Mutating a helical minibinder against a bacterial response regulator domain

The site on this bacterial response regulatory domain-containing protein poses a mixed chemical problem. Aromatic and aliphatic side chains lie on its helices, with arginines, a lysine and a glutamate close by. A binder has to cover the nonpolar surface while leaving each charge either a partner or access to water.

Target sequence: MTESLKDKKVLLVDDDSDILTSMQAAFEPTGAEIETANNGNKAVELAEKNQPDLVVLDMMLPGRSGFLVLEKIKARKPKNAKPFVIMITGNQGARHKMYAESLGVSEYLNKPVKMDKLISTAERLLAPAPTT

Starting minibinder, 71 residues: SKAELRRQKAEYQAYYLKQLNKIRAQYLKDAAEATSGESEDAADDKFEEGLGKVFFIMGAIEKYYDALINQ

Folding the sequences together gives this model.
Amino acid sequence: MTESLKDKKVLLVDDDSDILTSMQAAFEPTGAEIETANNGNKAVELAEKNQPDLVVLDMMLPGRSGFLVLEKIKARKPKNAKPFVIMITGNQGARHKMYAESLGVSEYLNKPVKMDKLISTAERLLAPAPTT
Amino acid sequence: SKAELRRQKAEYQAYYLKQLNKIRAQYLKDAAEATSGESEDAADDKFEEGLGKVFFIMGAIEKYYDALINQ
Repeated sequence: MTESLKDKKVLLVDDDSDILTSMQAAFEPTGAEIETANNGNKAVELAEKNQPDLVVLDMMLPGRSGFLVLEKIKARKPKNAKPFVIMITGNQGARHKMYAESLGVSEYLNKPVKMDKLISTAERLLAPAPTT
Repeated sequence: SKAELRRQKAEYQAYYLKQLNKIRAQYLKDAAEATSGESEDAADDKFEEGLGKVFFIMGAIEKYYDALINQ
């Protein structure tokens, strides 16, 4: 079995339980250690505790925005430091995307999330190995 | 002209993006200076309130100009 993300820690953040379940199922064959959070406070707690390699972060969380979570996770770290962040965006106006781009997030994916695209993006971000 | 309307829209969006970055800079300072859970919560609330107000304005601008441009 090819386990492209073995030994990698991935935190999945979304308030929609069906989306979390779908993302978790998509990551399971990769061998990644998966944690989930359904709110921003838990996401920050888990990111600090477990030091994930990648965070998949919904931009529109109830109460605490994905932007606040992003700031708490990345503000104290160098630009290229882990965790890498994939932000998930809905069909919102350009304003949210423009701001998130100014923050230098690692990658964007639009909803509805195509799981093959999510996985291939995660594999690209986390695979620093030289040409093989 | 529609080209002028698009230019005006872009100028407003750039101005408000700059305001968002100022709010972020203030949050980073407030968060670095926070010494308690209460001061962290205050920094969080201020950040969220600022973002919400600016995103609301940017959304209204988008709606206004898109309506004019797409008529």

All structures and binding effects here are computed by a model, and none is measured.

The binder meets the target with two helices. From helix 1, Q13, L17 and L20 lie over the target's M98 and Y99, while R24 and Y27 sit by its E71. Helix 2 runs from D44 and E48, near the target's R64 and S65 loop, through F47, L51 and F55, against its F67, to M58 and E62 at its R95. Each mutant is made from the current lead and compared with it, beginning with the starting design.

Q19E leaves predicted binding about the same. Neither glutamine nor glutamate keeps a steady contact with the target from this helix 1 position, which probably explains why the added charge is tolerated. The hydrogen bond from binder Y27 to target K72 drops out at no apparent cost. The mutation is not carried forward.

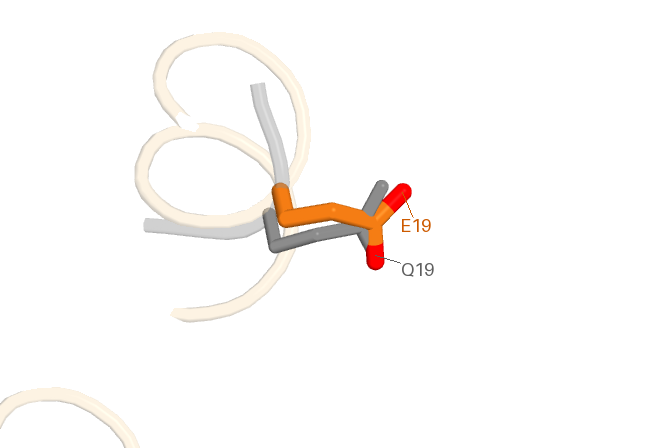
Q19E, with the old side chain in gray and the new one in orange; target residues, blue in the close-ups, are too distant to be drawn here. Each close-up shows one of several predicted models, with close polar atoms joined by dashes; the description keeps to bonds found in a majority of the models.

F55Y is predicted to weaken binding. The phenylalanine on helix 2 nestles among the target's F67, R95, H96 and Y99, and its backbone hydrogen bonds to R95. With tyrosine, the model cannot place the binder confidently, so there are no new contacts to read. The added hydroxyl may lack either room or a suitable partner in this pocket. F55 stays.

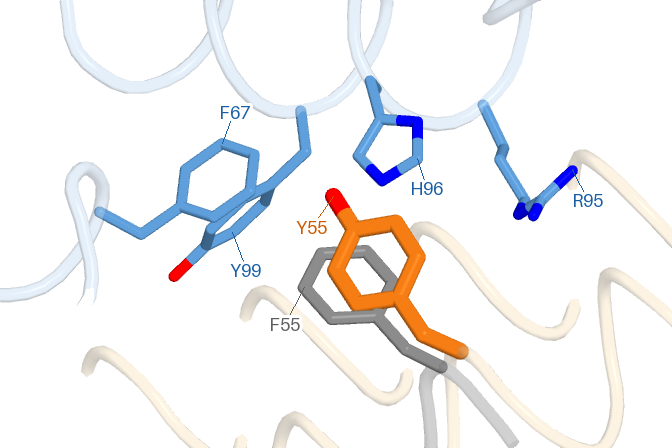
F55Y with target residues F67, R95, H96 and Y99.

The E62R mutant is less likely to bind, by the model. E62, farther along helix 2, rests against target R95, forms a salt bridge with it and hydrogen bonds to its backbone. The mutant gives no reliable pose, but the chemistry suggests a cause: arginine puts a positive charge beside another and cannot accept a hydrogen bond as a carboxylate does. The starting design remains the current lead.

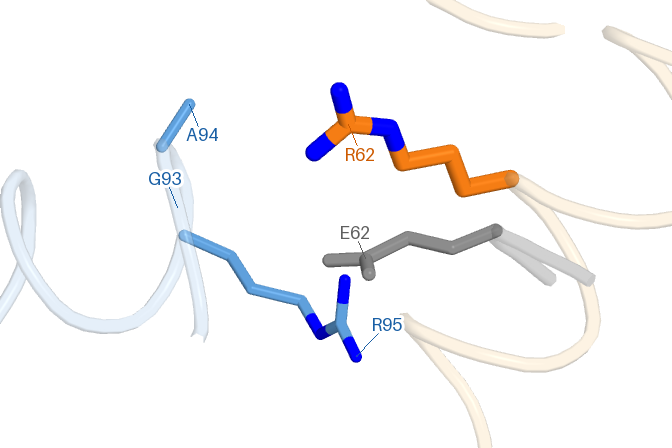
E62R beside the target's G93, A94 and R95.

For F47Y, the predicted effect is positive. The phenylalanine on helix 2 touches the target's F67, L68 and E71. Tyrosine keeps only the L68 packing but adds a hydrogen bond to target Y99. That bond plausibly outweighs the losses, which also include binder Q13 against target M98 and the bond from binder Y27 to target K72. The same added hydroxyl thus has opposite effects at positions 47 and 55. This mutant becomes the current lead.

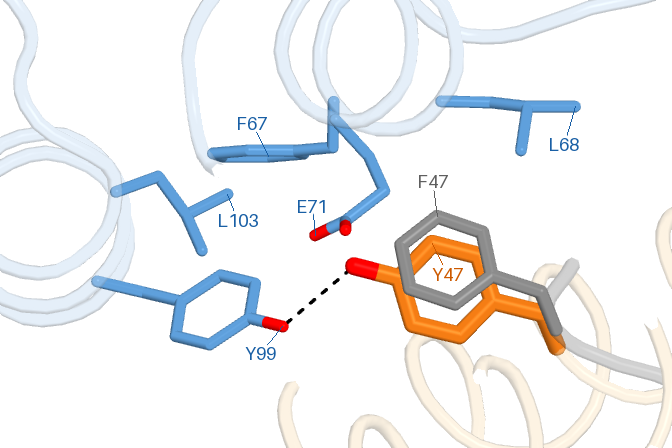
F47Y among the target's F67, L68, E71, Y99 and L103.

L28H/E48Q is predicted to destabilize the complex. On helix 1, L28 leans on target R76 in the current lead, whereas histidine hydrogen bonds to target E71, and binder Y27 loses its contact with that glutamate. On helix 2, Q48 still touches the target's S65 and L68 and now reaches R64. It keeps the hydrogen bond to the S65 backbone but loses the one to the side chain. Either mutation could be responsible, and neither is kept.

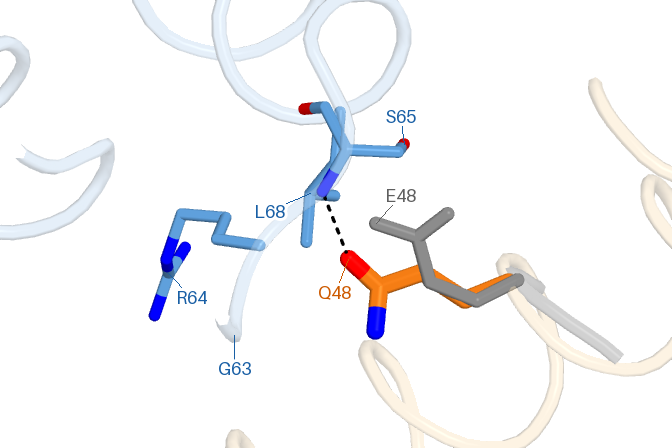
E48Q with the target's G63, R64, S65 and L68.

R24I is expected to be a much weaker binder. From helix 1, the arginine forms a salt bridge with target E71 and lies against both E71 and L103. Isoleucine is short, branched and uncharged, so it cannot pair with the glutamate and may not reach the leucine either. This is an inference from the old contacts, since the model finds no convincing arrangement for the mutant. R24 is retained.

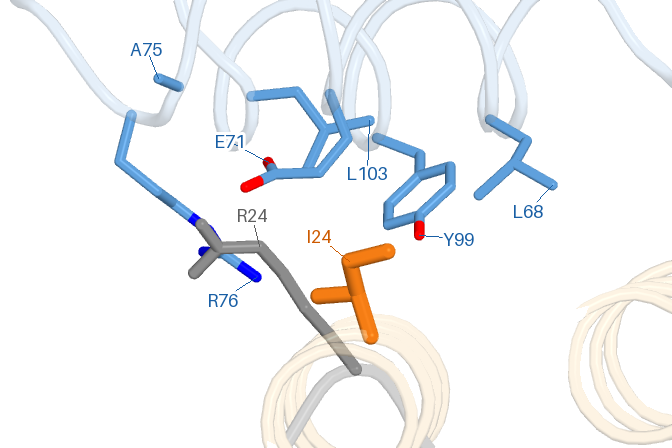
R24I with target residues L68, E71, A75, R76, Y99 and L103.

Y47D makes the design far less likely to bind, by the model. It removes the ring that covers target L68 and the hydroxyl that reaches target Y99, and the resulting pose is too uncertain to interpret. Aspartate can hydrogen bond too, but it is probably too short here, and it would bring a negative charge into a largely nonpolar spot near target E71. The current lead keeps Y47.

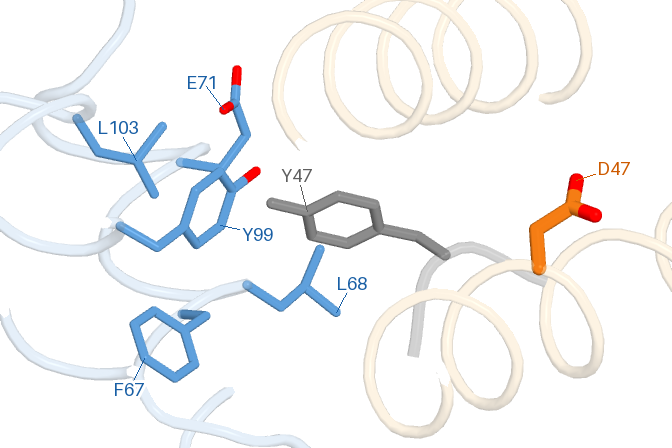
Y47D laid onto the earlier design's pose, with the target's F67, L68, E71, Y99 and L103.

The predicted effect of L28R is negative. The helix 1 leucine's contact with target R76 gives way to a salt bridge with target E71, and binder R24 picks up a hydrogen bond to the backbone of target S102. Those look like gains, but E71 already has R24 as a partner, and the new positive charge may sit poorly near R76. Histidine at this position also left R76 for E71, which suggests the exchange is unprofitable. L28 stays.

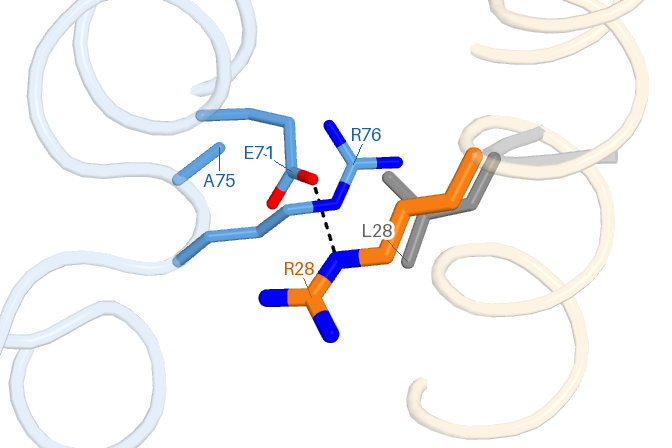
L28R near the target's E71, A75 and R76.

K9L is predicted to strengthen binding. Neither side chain makes a lasting contact with the target from this early part of helix 1, but binder Q13, one turn along, regains its contact with target M98. Leucine favors helices and may steady this stretch, though the contacts do not establish that. The current lead now carries K9L/F47Y.

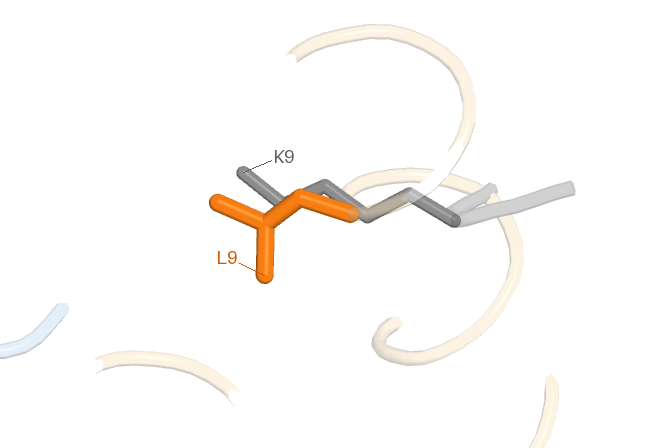
K9L, with no target residue near enough to be drawn.

With Y27D, binding is predicted to weaken. The helix 1 tyrosine lies across the target's L68 and E71, whereas aspartate loses that packing and sets a negative charge close to E71. Binder R24 also loses its salt bridge to E71. New hydrogen bonds from binder N21 to target S102, and from R24 to the S102 backbone, apparently do not make up for the repulsion and the missing ring. The mutation is dropped.

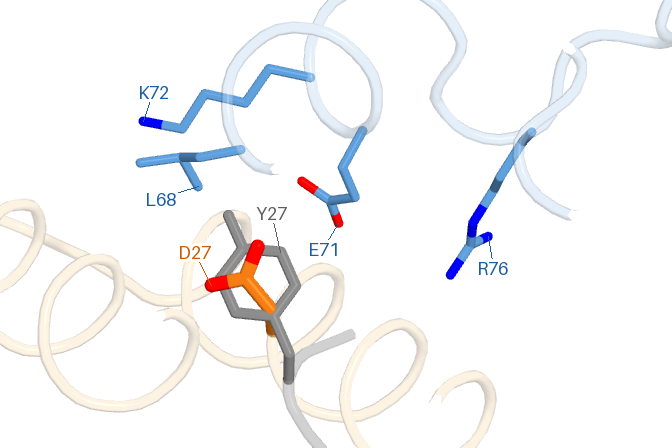
Y27D with the target's L68, E71, K72 and R76.

Y12K/I23V is predicted to stabilize the complex. Both positions are on helix 1, and neither engages the target steadily before or after. One mutation replaces an aromatic ring with a flexible charged chain, and the other trims a branched side chain by one carbon. The contacts do not explain the gain, and it cannot be assigned to either mutation alone. Both join K9L/F47Y in the current lead.

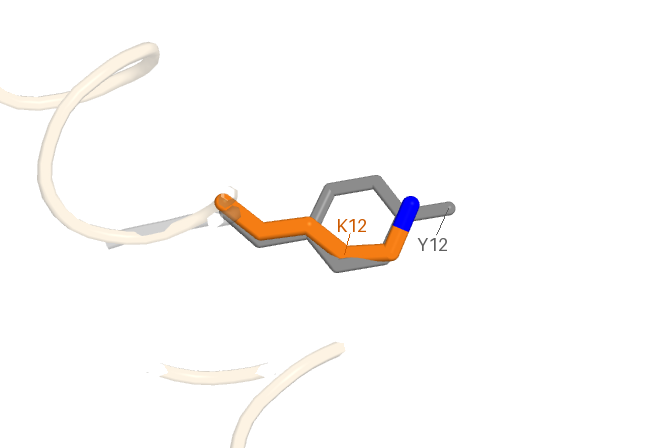
Y12K, with no target residue within drawing range.

A31S/Y47F has a strongly negative predicted effect. Position 31 on helix 1 has no steady target contact as alanine or serine. At position 47, phenylalanine touches the target's L68 and E71 but cannot hydrogen bond to Y99. Target K72 gains a hydrogen bond from binder Y27 and a salt bridge from binder E40 without rescuing the mutant. The earlier F47Y result makes the lost hydroxyl a reasonable suspect, although serine's lower helix propensity could contribute. Neither mutation is adopted.

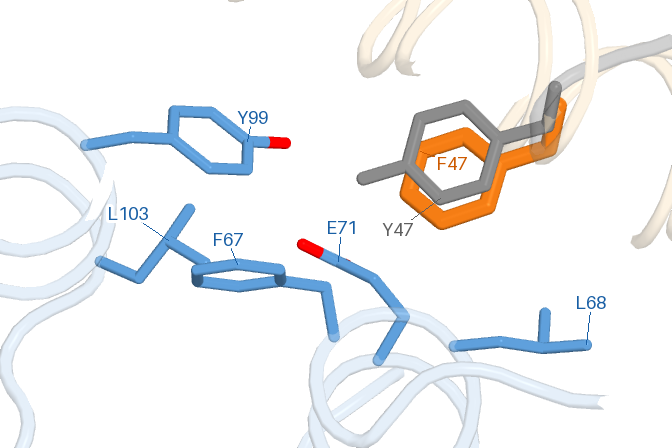
Y47F with target residues F67, L68, E71, Y99 and L103.

F55N is predicted to weaken binding sharply. Asparagine preserves the backbone hydrogen bond to target R95 and adds a bond to target H96, but the ring's packing against F67, R95, H96 and Y99 is gone. Elsewhere, binder R24 comes to rest on target Y99, binder Q13 leaves target M98, and binder E62 loses its bond to the R95 backbone. A polar contact seems a poor substitute for filling this pocket, and the current lead stands.

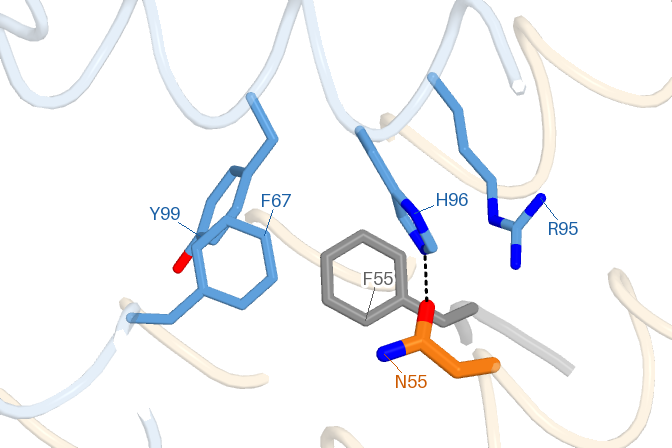
F55N among the target's F67, R95, H96 and Y99.

F55T is expected to give a far weaker binder. Only the backbone hydrogen bond to target R95 survives, and that needs no particular side chain. Threonine's methyl group replaces none of the ring's packing, and its branched shape is less suited to a helix. Together with tyrosine and asparagine, it suggests that the pocket prefers a large side chain with no polar group. F55 is kept.

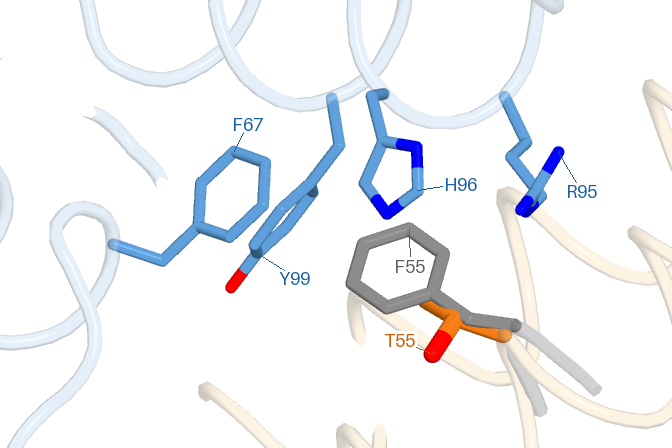
F55T beside the target's F67, R95, H96 and Y99.

By the model, E62H is much less likely to bind. In the current lead, the glutamate touches the target's G93 and R95 and holds R95 through both a salt bridge and a backbone hydrogen bond. Histidine, which is mostly neutral, keeps no steady contact at all. Since both histidine and arginine fare badly, losing the carboxylate looks sufficient to do harm, even without a charge reversal. E62 stays.

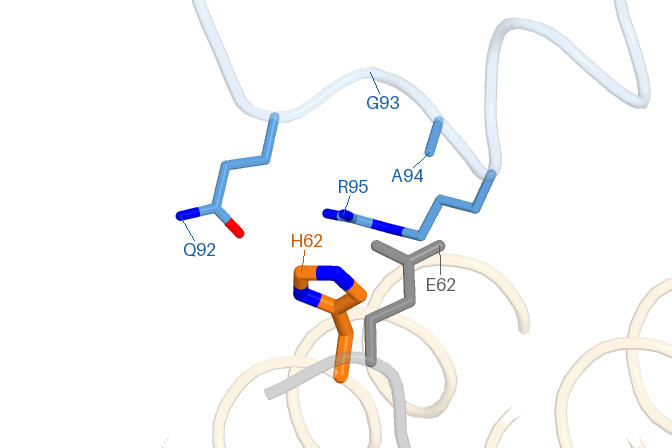
E62H with the target's Q92, G93, A94 and R95.

L20K is predicted to destabilize the complex greatly. Lysine still touches target Y99 from helix 1, as leucine does, but other contacts give way: binder L17 loses Y99, binder Q13 loses target M98, and binder E62 loses target G93. A likely reading is that the lysine's carbon chain can lie on the ring, while its charged tip needs water and unsettles the nonpolar patch. The current lead retains L20.

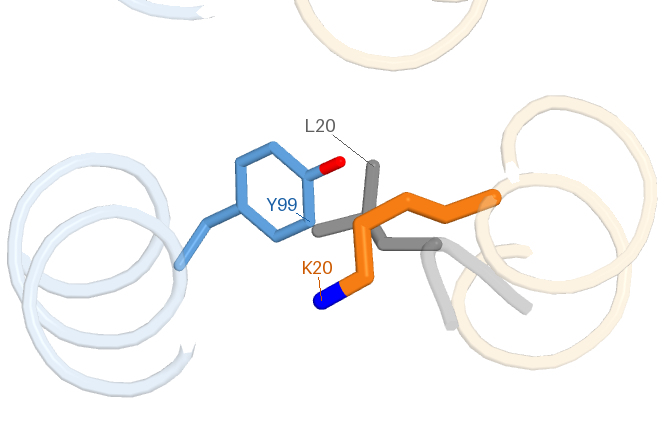
L20K next to target Y99.

For D44Y, the predicted effect is negative. The helix 2 aspartate forms salt bridges with the target's R64 and K72 and touches L68. Tyrosine lies against all of these and hydrogen bonds to R64, but it offers no charge. Binder E48 also loses its packing on target S65, as does binder E62 on target G93. Between these basic residues, charge pairing appears to be worth more than extra surface, and D44 is kept.

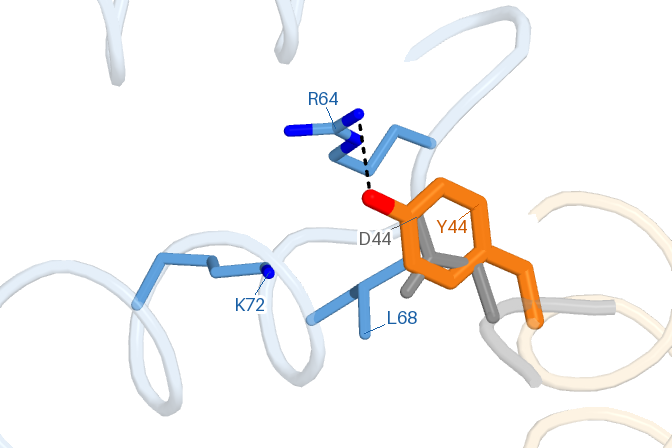
D44Y with the target's R64, L68 and K72.

The best design in the series is K9L/Y12K/I23V/F47Y. It is expected to be a much stronger binder than the starting design, and its interface is modelled with confidence.

Final sequence: SKAELRRQLAEKQAYYLKQLNKVRAQYLKDAAEATSGESEDAADDKYEEGLGKVFFIMGAIEKYYDALINQ

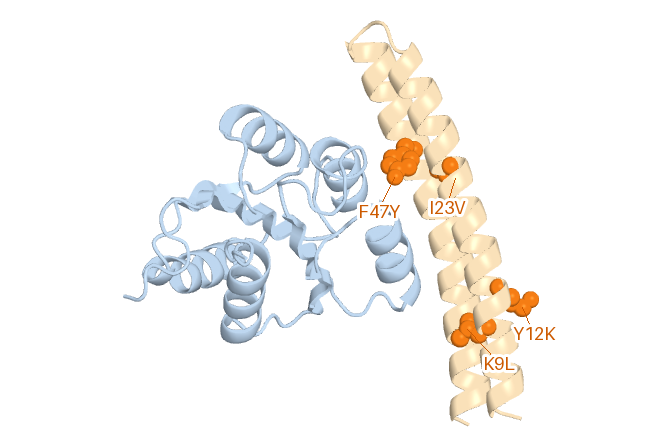
The whole final complex, with the target in pale blue, the binder in pale orange and the side chains that differ from the start as orange spheres.

For this target, the predictions favor a nonpolar center with matched charges around it. At the center, they prefer phenylalanine at binder position 55, in the pocket formed by the target's F67, R95, H96 and Y99. They also prefer leucine at 20, against Y99, and tyrosine at 47, which covers target L68 and hydrogen bonds to Y99. Binder L17, L51 and M58 complete this surface, though they are not varied here. Around it, the model favors binder R24 paired with target E71, binder D44 between the target's R64 and K72, and binder E62 on target R95. It also prefers the ring of binder Y27 over the target's L68 and E71, with leucine beside it at 28. Binder E48 bonds to target S65, but the evidence for keeping it comes only from a double mutant.

The predictions argue against polar groups at binder position 55, a charge at 20, aspartate at 27 or 47, and arginine at 28. They also disfavor giving up the salt bridges at 24, 44 or 62, even when the replacement touches more of the target. Helix 1 positions outside the interface can raise predicted binding as well, for reasons the contacts leave largely open.